# Substitutions in a minibinder against an IS701 family transposase

The target is an IS701 family transposase from Thiolapillus sp.

Target sequence: MFGWTLDSWYMRRIFIESMLARGFDVIGQVQIDTRLYDEPPKRKKGQRGRPRKYGRKYMPKRIAHLKRSMVTLPLYGKEQEVRYRSKVLMAHFLGGRLVRVVWCEFKSESGHWKKAHLLLSTDAKLTPEQIIEAYGERWSIESMFNRNYSPLSA

Starting minibinder: QLFHGLLVLLKMIRKNGKKFSPEEREMLYELLKEVFDEFFDAMAKRMDARRRRRRRRYIVVRLDSDDPEEFLDFMEEMARRFAQ

Predicted starting complex, target first:
Amino acid sequence: MFGWTLDSWYMRRIFIESMLARGFDVIGQVQIDTRLYDEPPKRKKGQRGRPRKYGRKYMPKRIAHLKRSMVTLPLYGKEQEVRYRSKVLMAHFLGGRLVRVVWCEFKSESGHWKKAHLLLSTDAKLTPEQIIEAYGERWSIESMFNRNYSPLSA
Amino acid sequence: QLFHGLLVLLKMIRKNGKKFSPEEREMLYELLKEVFDEFFDAMAKRMDARRRRRRRRYIVVRLDSDDPEEFLDFMEEMARRFAQ
């Protein structure tokens, strides 16, 4: 008896690696529980044993200790209040590639902070605000699909 | 032509994907990677030409679904849009 399903993480990795090979970085929303790690401790000269691939996993308690920033950004054609935390971490589904991640929250019309989104950028040099703005801008594949309905402002 | 071939391949995988053995799945992944490389070369050249003036070299995608069929739907829609 044989069974098979496509592994969505493997397909995502193939897509991202193909774009990187062609000189394009990728920004995307990922699952909030995406496996993210610090870099491993540096090895001392002459240290024996198998090198660790990953440092400590980023769990909610560790995320909460990151600096929270508050900004107003032009998103979806209007100014929106955003708060975020960010760090450059190793992404497990990308084989440990260093990426910048952003836990961002948007304010609802009622004034409450909505559930956090986790954004990822393969270009770790982008600022969190650049990543958040790109998430809402044109040139996304989602934006390309919806161009005829409501094109996004740059 | 290339985009049409990708659409056909994705439809075949979608229709028959649950019936493949692990060995057949690995062979399909390698074939899909080769088709993706050709497709992404063409797509990247078109996107690079459109983005060269603005100097933004990134793609924004949804990566938060566990459902592989949602990813196949995304790839199919992308291929359809570039075929136009």

All structures and changes in binding described here come from computation, not experiment.

## p.Ala44Ile and p.Arg57Trp

How does the starting design, the first reference, respond to p.Ala44Ile in helix 2 and p.Arg57Trp in its strand?

Predicted affinity decreases, so neither is kept. Binder Ala44 originally touches target Arg22, and binder Arg57 pairs backbones with target Asp25. The variant cannot be placed reliably, leaving the cause unclear.

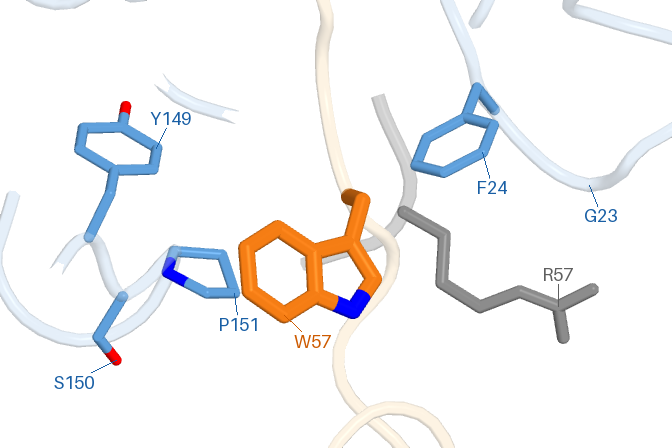
The p.Arg57Trp site, with the old side chain gray, the new one orange, and target residues, including Phe24 and Tyr149, blue. Throughout, dashed lines are the polar contacts of just the one model drawn; the description keeps to bonds found in a majority of the models.

## p.Val61Leu and p.Phe71Leu

What follows from p.Val61Leu in the strand and p.Phe71Leu in helix 3?

The variant ranks higher and becomes the reference. Leu61 keeps valine's contact with target Phe15 and backbone bond to Ile27, and also reaches Val26. Binder Leu71 stays against target Met11 and Phe15 but leaves Arg12. The leucines may fit this hydrophobic patch better, though their contributions cannot be separated.

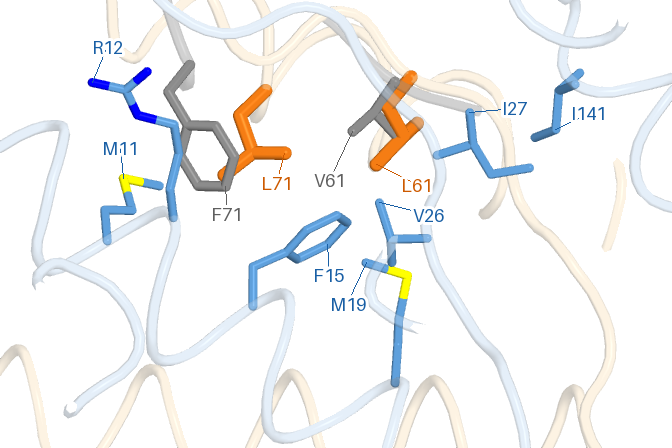
Substitutions p.Val61Leu and p.Phe71Leu with target Met11, Phe15 and Val26.

## p.Arg25Trp and p.Asp66Leu

What happens when p.Arg25Trp in helix 2 and p.Asp66Leu in a loop remove two charges?

The predicted effect is strongly negative, and the reference stands. No dependable binding mode emerges. Previously, binder Arg25 lies against target Trp4, while binder Asp66 forms a salt bridge with target Arg12 and a hydrogen bond with Gln31. Leucine's side chain can make neither bond, which may contribute.

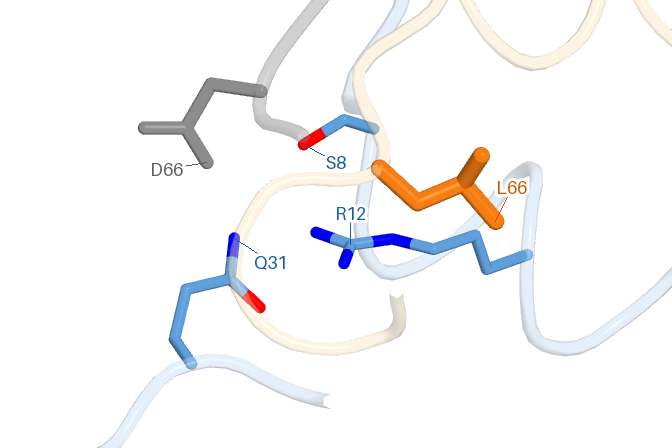
The p.Asp66Leu site, overlaid on the reference pose, with target Ser8, Arg12 and Gln31.

## p.Asp41Ile and p.Ala44Glu

How does helix 2 take p.Asp41Ile with p.Ala44Glu?

Predicted affinity decreases sharply, and both are dropped. Binder Asp41 and Ala44 both touch target Arg22, the aspartate through a salt bridge. Moving the negative charge along the helix may fail to replace that bridge, but the variant's placement is too uncertain to tell.

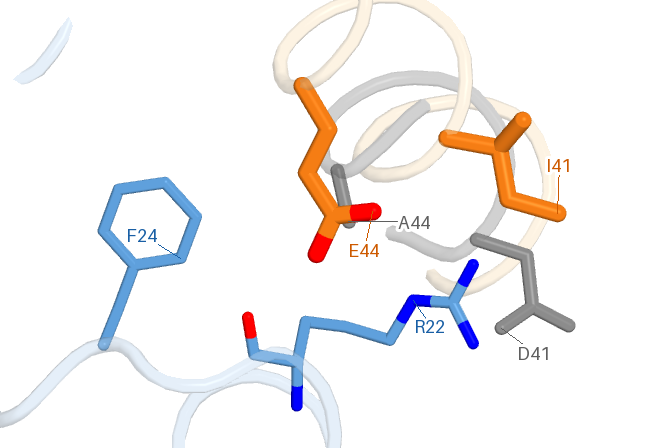
Substitutions p.Asp41Ile and p.Ala44Glu beside target Arg22 and Phe24.

## p.Phe36Gly and p.Leu63Glu

What comes of p.Phe36Gly in helix 2 and p.Leu63Glu just past the strand?

This pair ranks far lower and is discarded, with no credible complex modelled. In the reference, binder Phe36 covers target Ile14 and Phe15, and binder Leu63 nestles among target Arg12, Ile16, Gly28 and Val30. Burying a charge there could be costly, and glycine may loosen the helix.

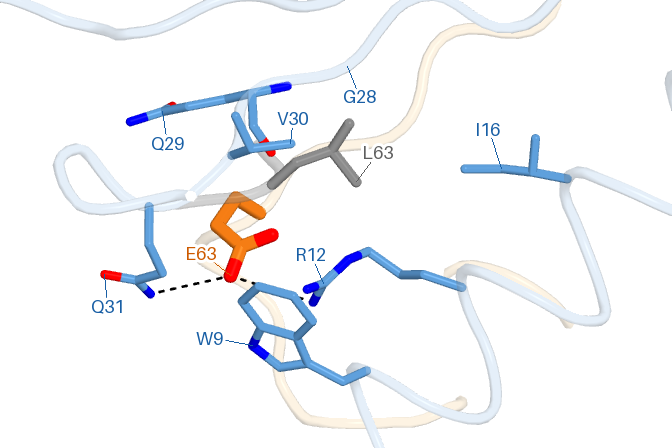
Substitution p.Leu63Glu among target Arg12, Ile16 and Val30.

## p.Phe20Trp and p.Ile59Leu

How do the conservative p.Phe20Trp in a loop and p.Ile59Leu in the strand fare?

Their predicted effect is strongly negative, so the reference remains. Binder Phe20 normally pairs backbones with target Trp4. Binder Ile59 does so with target Asp25 and Ile27 while touching Met19, Phe24 and Met144. Without a trustworthy model of the variant, contacts cannot explain the drop.

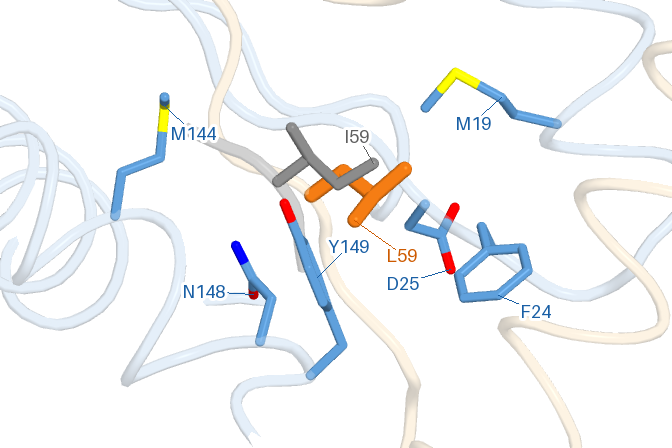
Substitution p.Ile59Leu near target Met19, Phe24 and Met144.

## p.Leu63Tyr and p.Leu72Asn

What if two leucines change, through p.Leu63Tyr after the strand and p.Leu72Asn in helix 3?

Predicted affinity decreases greatly, and neither is retained. The variant's position on the target is unresolved. Tyrosine may crowd the space by target Ile16 and Val30, while polar asparagine seems a poor replacement for leucine against target Met11.

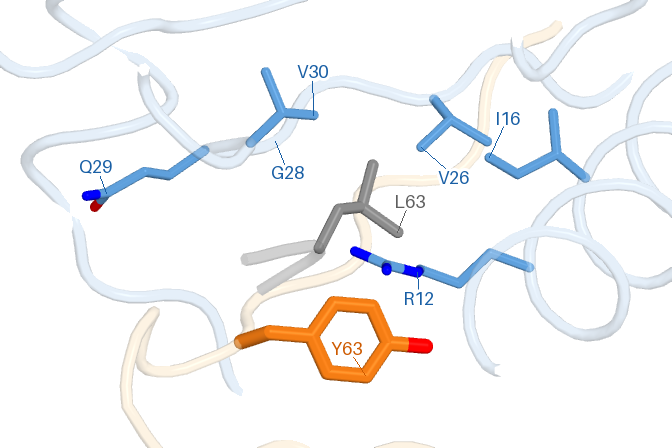
The p.Leu63Tyr site, overlaid on the reference pose, with target Arg12, Ile16 and Val30.

## p.Ala44Arg and p.Phe74Gln

Where do p.Ala44Arg in helix 2 and p.Phe74Gln in helix 3 leave the design?

It ranks far higher and becomes the reference. Where alanine only touches target Arg22, binder Arg44 also hydrogen-bonds to its backbone and reaches target Phe24. Arginine's long stem and polar tip plausibly suit both roles. Binder position 74 trades target Phe15 for Trp139, which binder Arg81 now engages too. Either substitution could drive the gain.

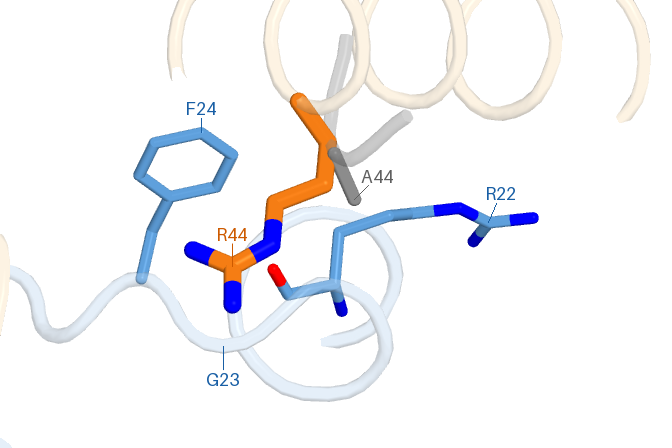
Substitution p.Ala44Arg beside target Arg22, Gly23 and Phe24.

## p.Phe36His and p.Arg62Glu

What do p.Phe36His in helix 2 and p.Arg62Glu in the strand do together?

Predicted affinity decreases steeply, and the pair is rejected. Locally, the contacts look attractive: binder Glu62 turns a like-charge encounter with target Arg138 into a salt bridge, and binder His36 hydrogen-bonds to target Ser18, though it leaves Ile14. However, the binder shifts, and helix 2 loses contacts with target Leu6, Asp7 and Met11, perhaps outweighing the new bonds.

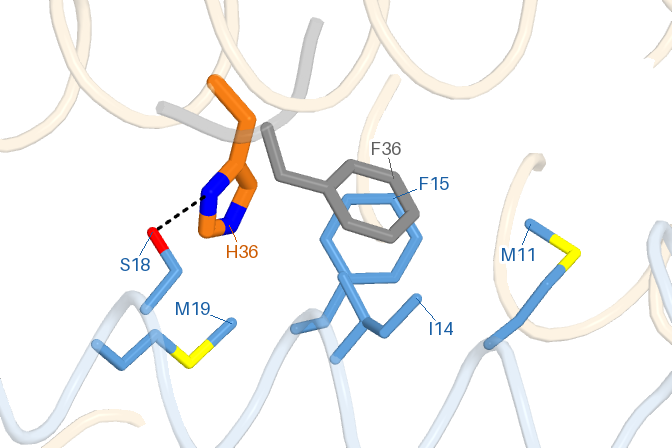
Substitution p.Phe36His with target Ile14, Phe15 and Ser18.

## p.Asp64Asn and p.Ser65Asp

Does moving a loop charge with p.Asp64Asn and p.Ser65Asp matter?

The predicted effect is negative, leaving the reference in place. Binder Asn64 keeps the backbone pairing with target Gln29 but lacks aspartate's additional hydrogen bond to it, a possible cause. Binder Asp65, like the serine, only grazes target Arg12 and forms no salt bridge.

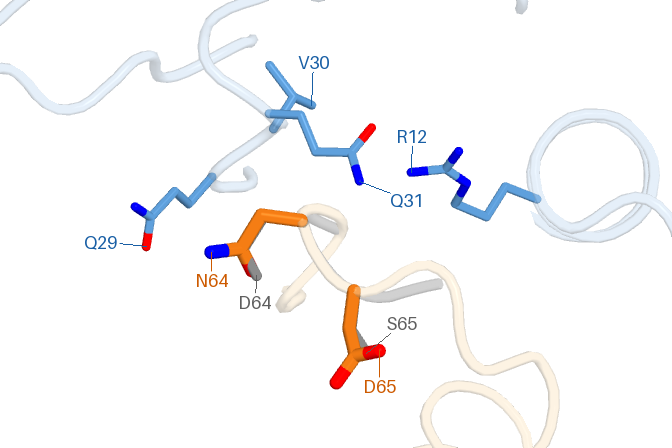
Substitutions p.Asp64Asn and p.Ser65Asp near target Arg12, Gln29 and Gln31.

## p.Phe36Ser and p.Ile59Val

What results from the smaller side chains of p.Phe36Ser in helix 2 and p.Ile59Val in the strand?

Predicted affinity increases, making this the reference. Binder Ser36 gives up packing against target Ile14 and Phe15 but keeps its backbone bond to Ser18. Binder Val59 preserves the strand pairing and contact with target Met19, exchanging Phe24 for Met144. These contacts offer no clear explanation for the gain.

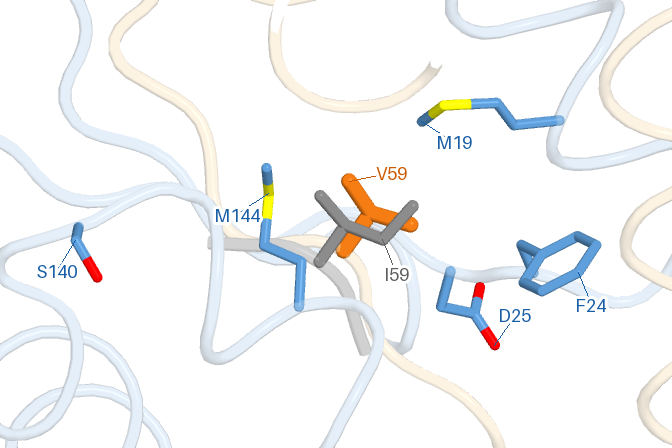
Substitution p.Ile59Val with target Met19, Phe24 and Met144.

## p.Leu28Lys and p.Leu63Met

How do p.Leu28Lys in helix 2 and p.Leu63Met after the strand compare with the reference?

The variant ranks lower and is set aside. Binder position 28 merely brushes target Leu6 either way. Binder Met63 keeps leucine's contacts and adds target Gly28, but binder Phe40 and Leu61 both lose target Phe15, which may matter more.

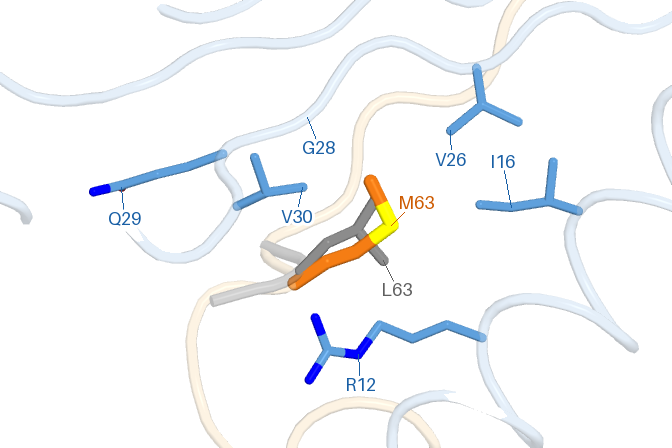
Substitution p.Leu63Met among target Arg12, Ile16, Gly28 and Val30.

## p.Arg25Lys and p.Met78Val

What is the effect of p.Arg25Lys in helix 2 with p.Met78Val in helix 3?

It is predicted to be strongly negative, so neither carries forward. Binder Lys25 retains target Trp4 and Leu6 and adds a hydrogen bond to the Thr5 backbone. Binder Val78, probably too short, loses methionine's hold on target Phe15 and Ile141. The binder also moves, giving up helix 2 contacts with target Ile14 and Ser18.

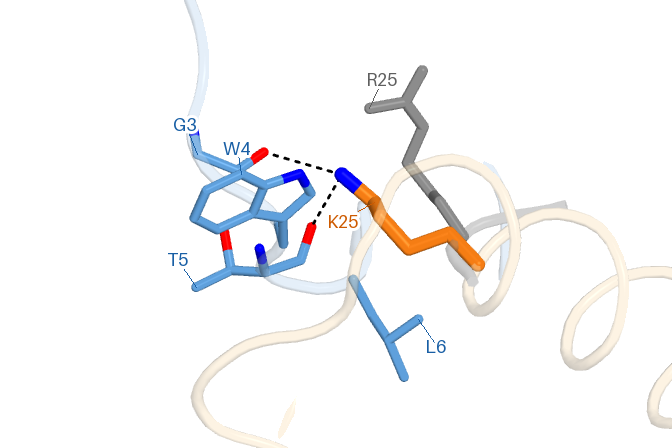
Substitution p.Arg25Lys beside target Trp4, Thr5 and Leu6.

## p.Tyr58Val and p.Pro68Met

How does the design fare with p.Tyr58Val in the strand and p.Pro68Met in helix 3?

Predicted affinity decreases, and the reference holds. Binder Tyr58 spans target Asp25, Ile27, Asp123 and Leu126, hydrogen-bonding to Asp123, whereas valine reaches only Ile27. Binder Met68 adds target Ser8, apparently too little to compensate.

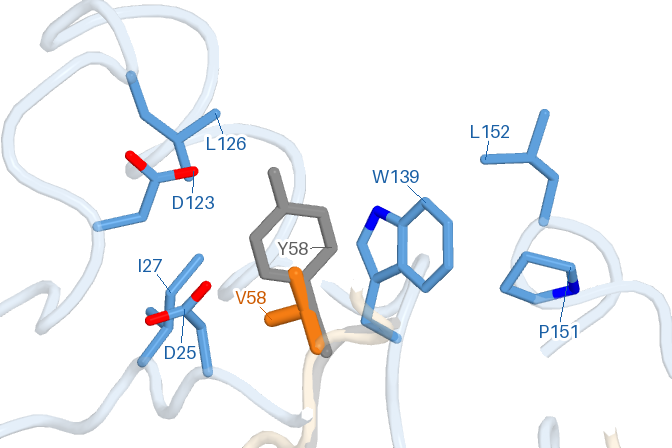
Substitution p.Tyr58Val with target Asp25, Ile27, Asp123 and Leu126.

## p.Ile13Leu and p.Pro68Met

What if p.Pro68Met is paired instead with p.Ile13Leu in helix 1?

Predicted affinity is essentially unchanged, and the reference is kept. Binder Leu13 only skims target Leu6, where isoleucine packs, and binder Met68 trades target Leu6 for Ser8 and Arg12. This suggests, without isolating it, that losing the tyrosine drives the previous trial's decline.

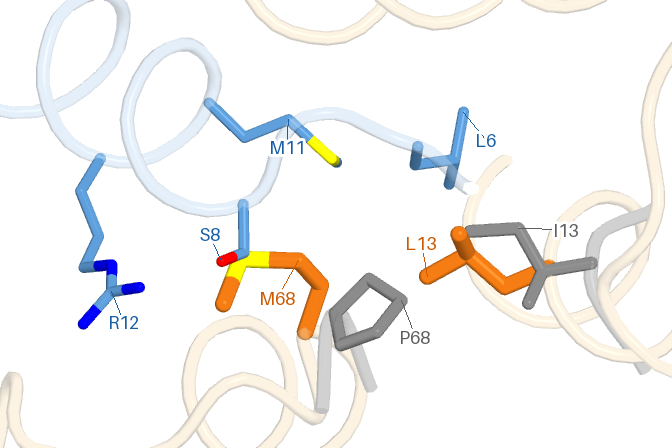
Substitutions p.Ile13Leu and p.Pro68Met near target Leu6, Ser8, Met11 and Arg12.

## p.Ser36Phe and p.Met75Ile

What happens when p.Ser36Phe restores the ring in helix 2, alongside p.Met75Ile in helix 3?

The design ranks far lower and is not adopted. Binder Phe36 regains target Ile14 and Phe15, and binder Ile75 touches target Phe15 as methionine does. Yet the binder repositions, and its Ile13 and Phe20 lose their contacts in the target's Trp4 to Leu6 loop, a possible source of the penalty.

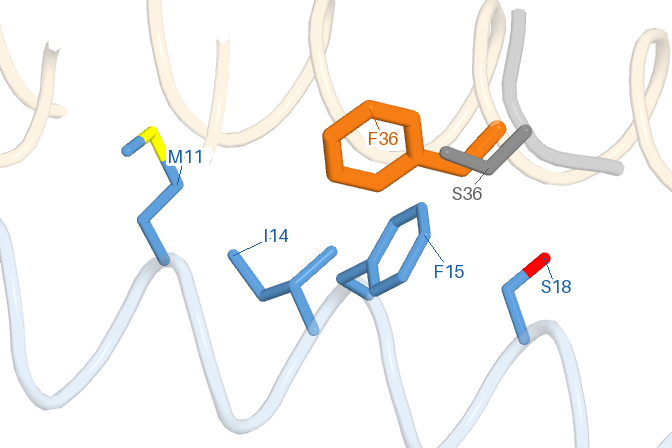
Substitution p.Ser36Phe with target Ile14, Phe15 and Ser18.

## The final design and what the target favors

The best design carries p.Phe36Ser, p.Ala44Arg, p.Ile59Val, p.Val61Leu, p.Phe71Leu and p.Phe74Gln. It ranks far higher than the start, with a confidently predicted interface.

Final sequence: QLFHGLLVLLKMIRKNGKKFSPEEREMLYELLKEVSDEFFDAMRKRMDARRRRRRRRYVVLRLDSDDPEELLDQMEEMARRFAQ

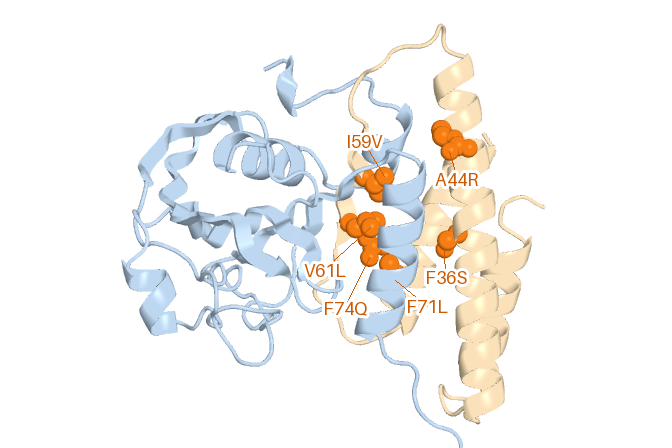
The final complex, with the target pale blue, the binder pale orange and side chains that differ from the start as orange spheres.

The predictions favor a binder whose residues 57 to 64 pair backbones with target Asp25, Ile27 and Gln29. Along that stretch, they prefer a broad, hydrogen-bonding tyrosine at 58 and aliphatic side chains at 59 (valine), 61 and 63 (both leucine). Hydrophobic binder Phe40, Leu71, Met75 and Met78 surround target Phe15. Acidic binder residues at 37 and 41 meet target Arg22, with a long arginine at binder position 44 alongside, and binder Asp66 meets target Arg12. Binder Phe20, Arg25 and Tyr29 hold the target's N-terminal loop, and a small serine suffices at binder position 36.

Because the substitutions come in pairs, single-position lessons are tentative. The predictions argue against removing the binder's acids at 41 or 66, shortening 58 or 78, replacing Leu63, or gaining a local contact at the price of shifting the whole binder.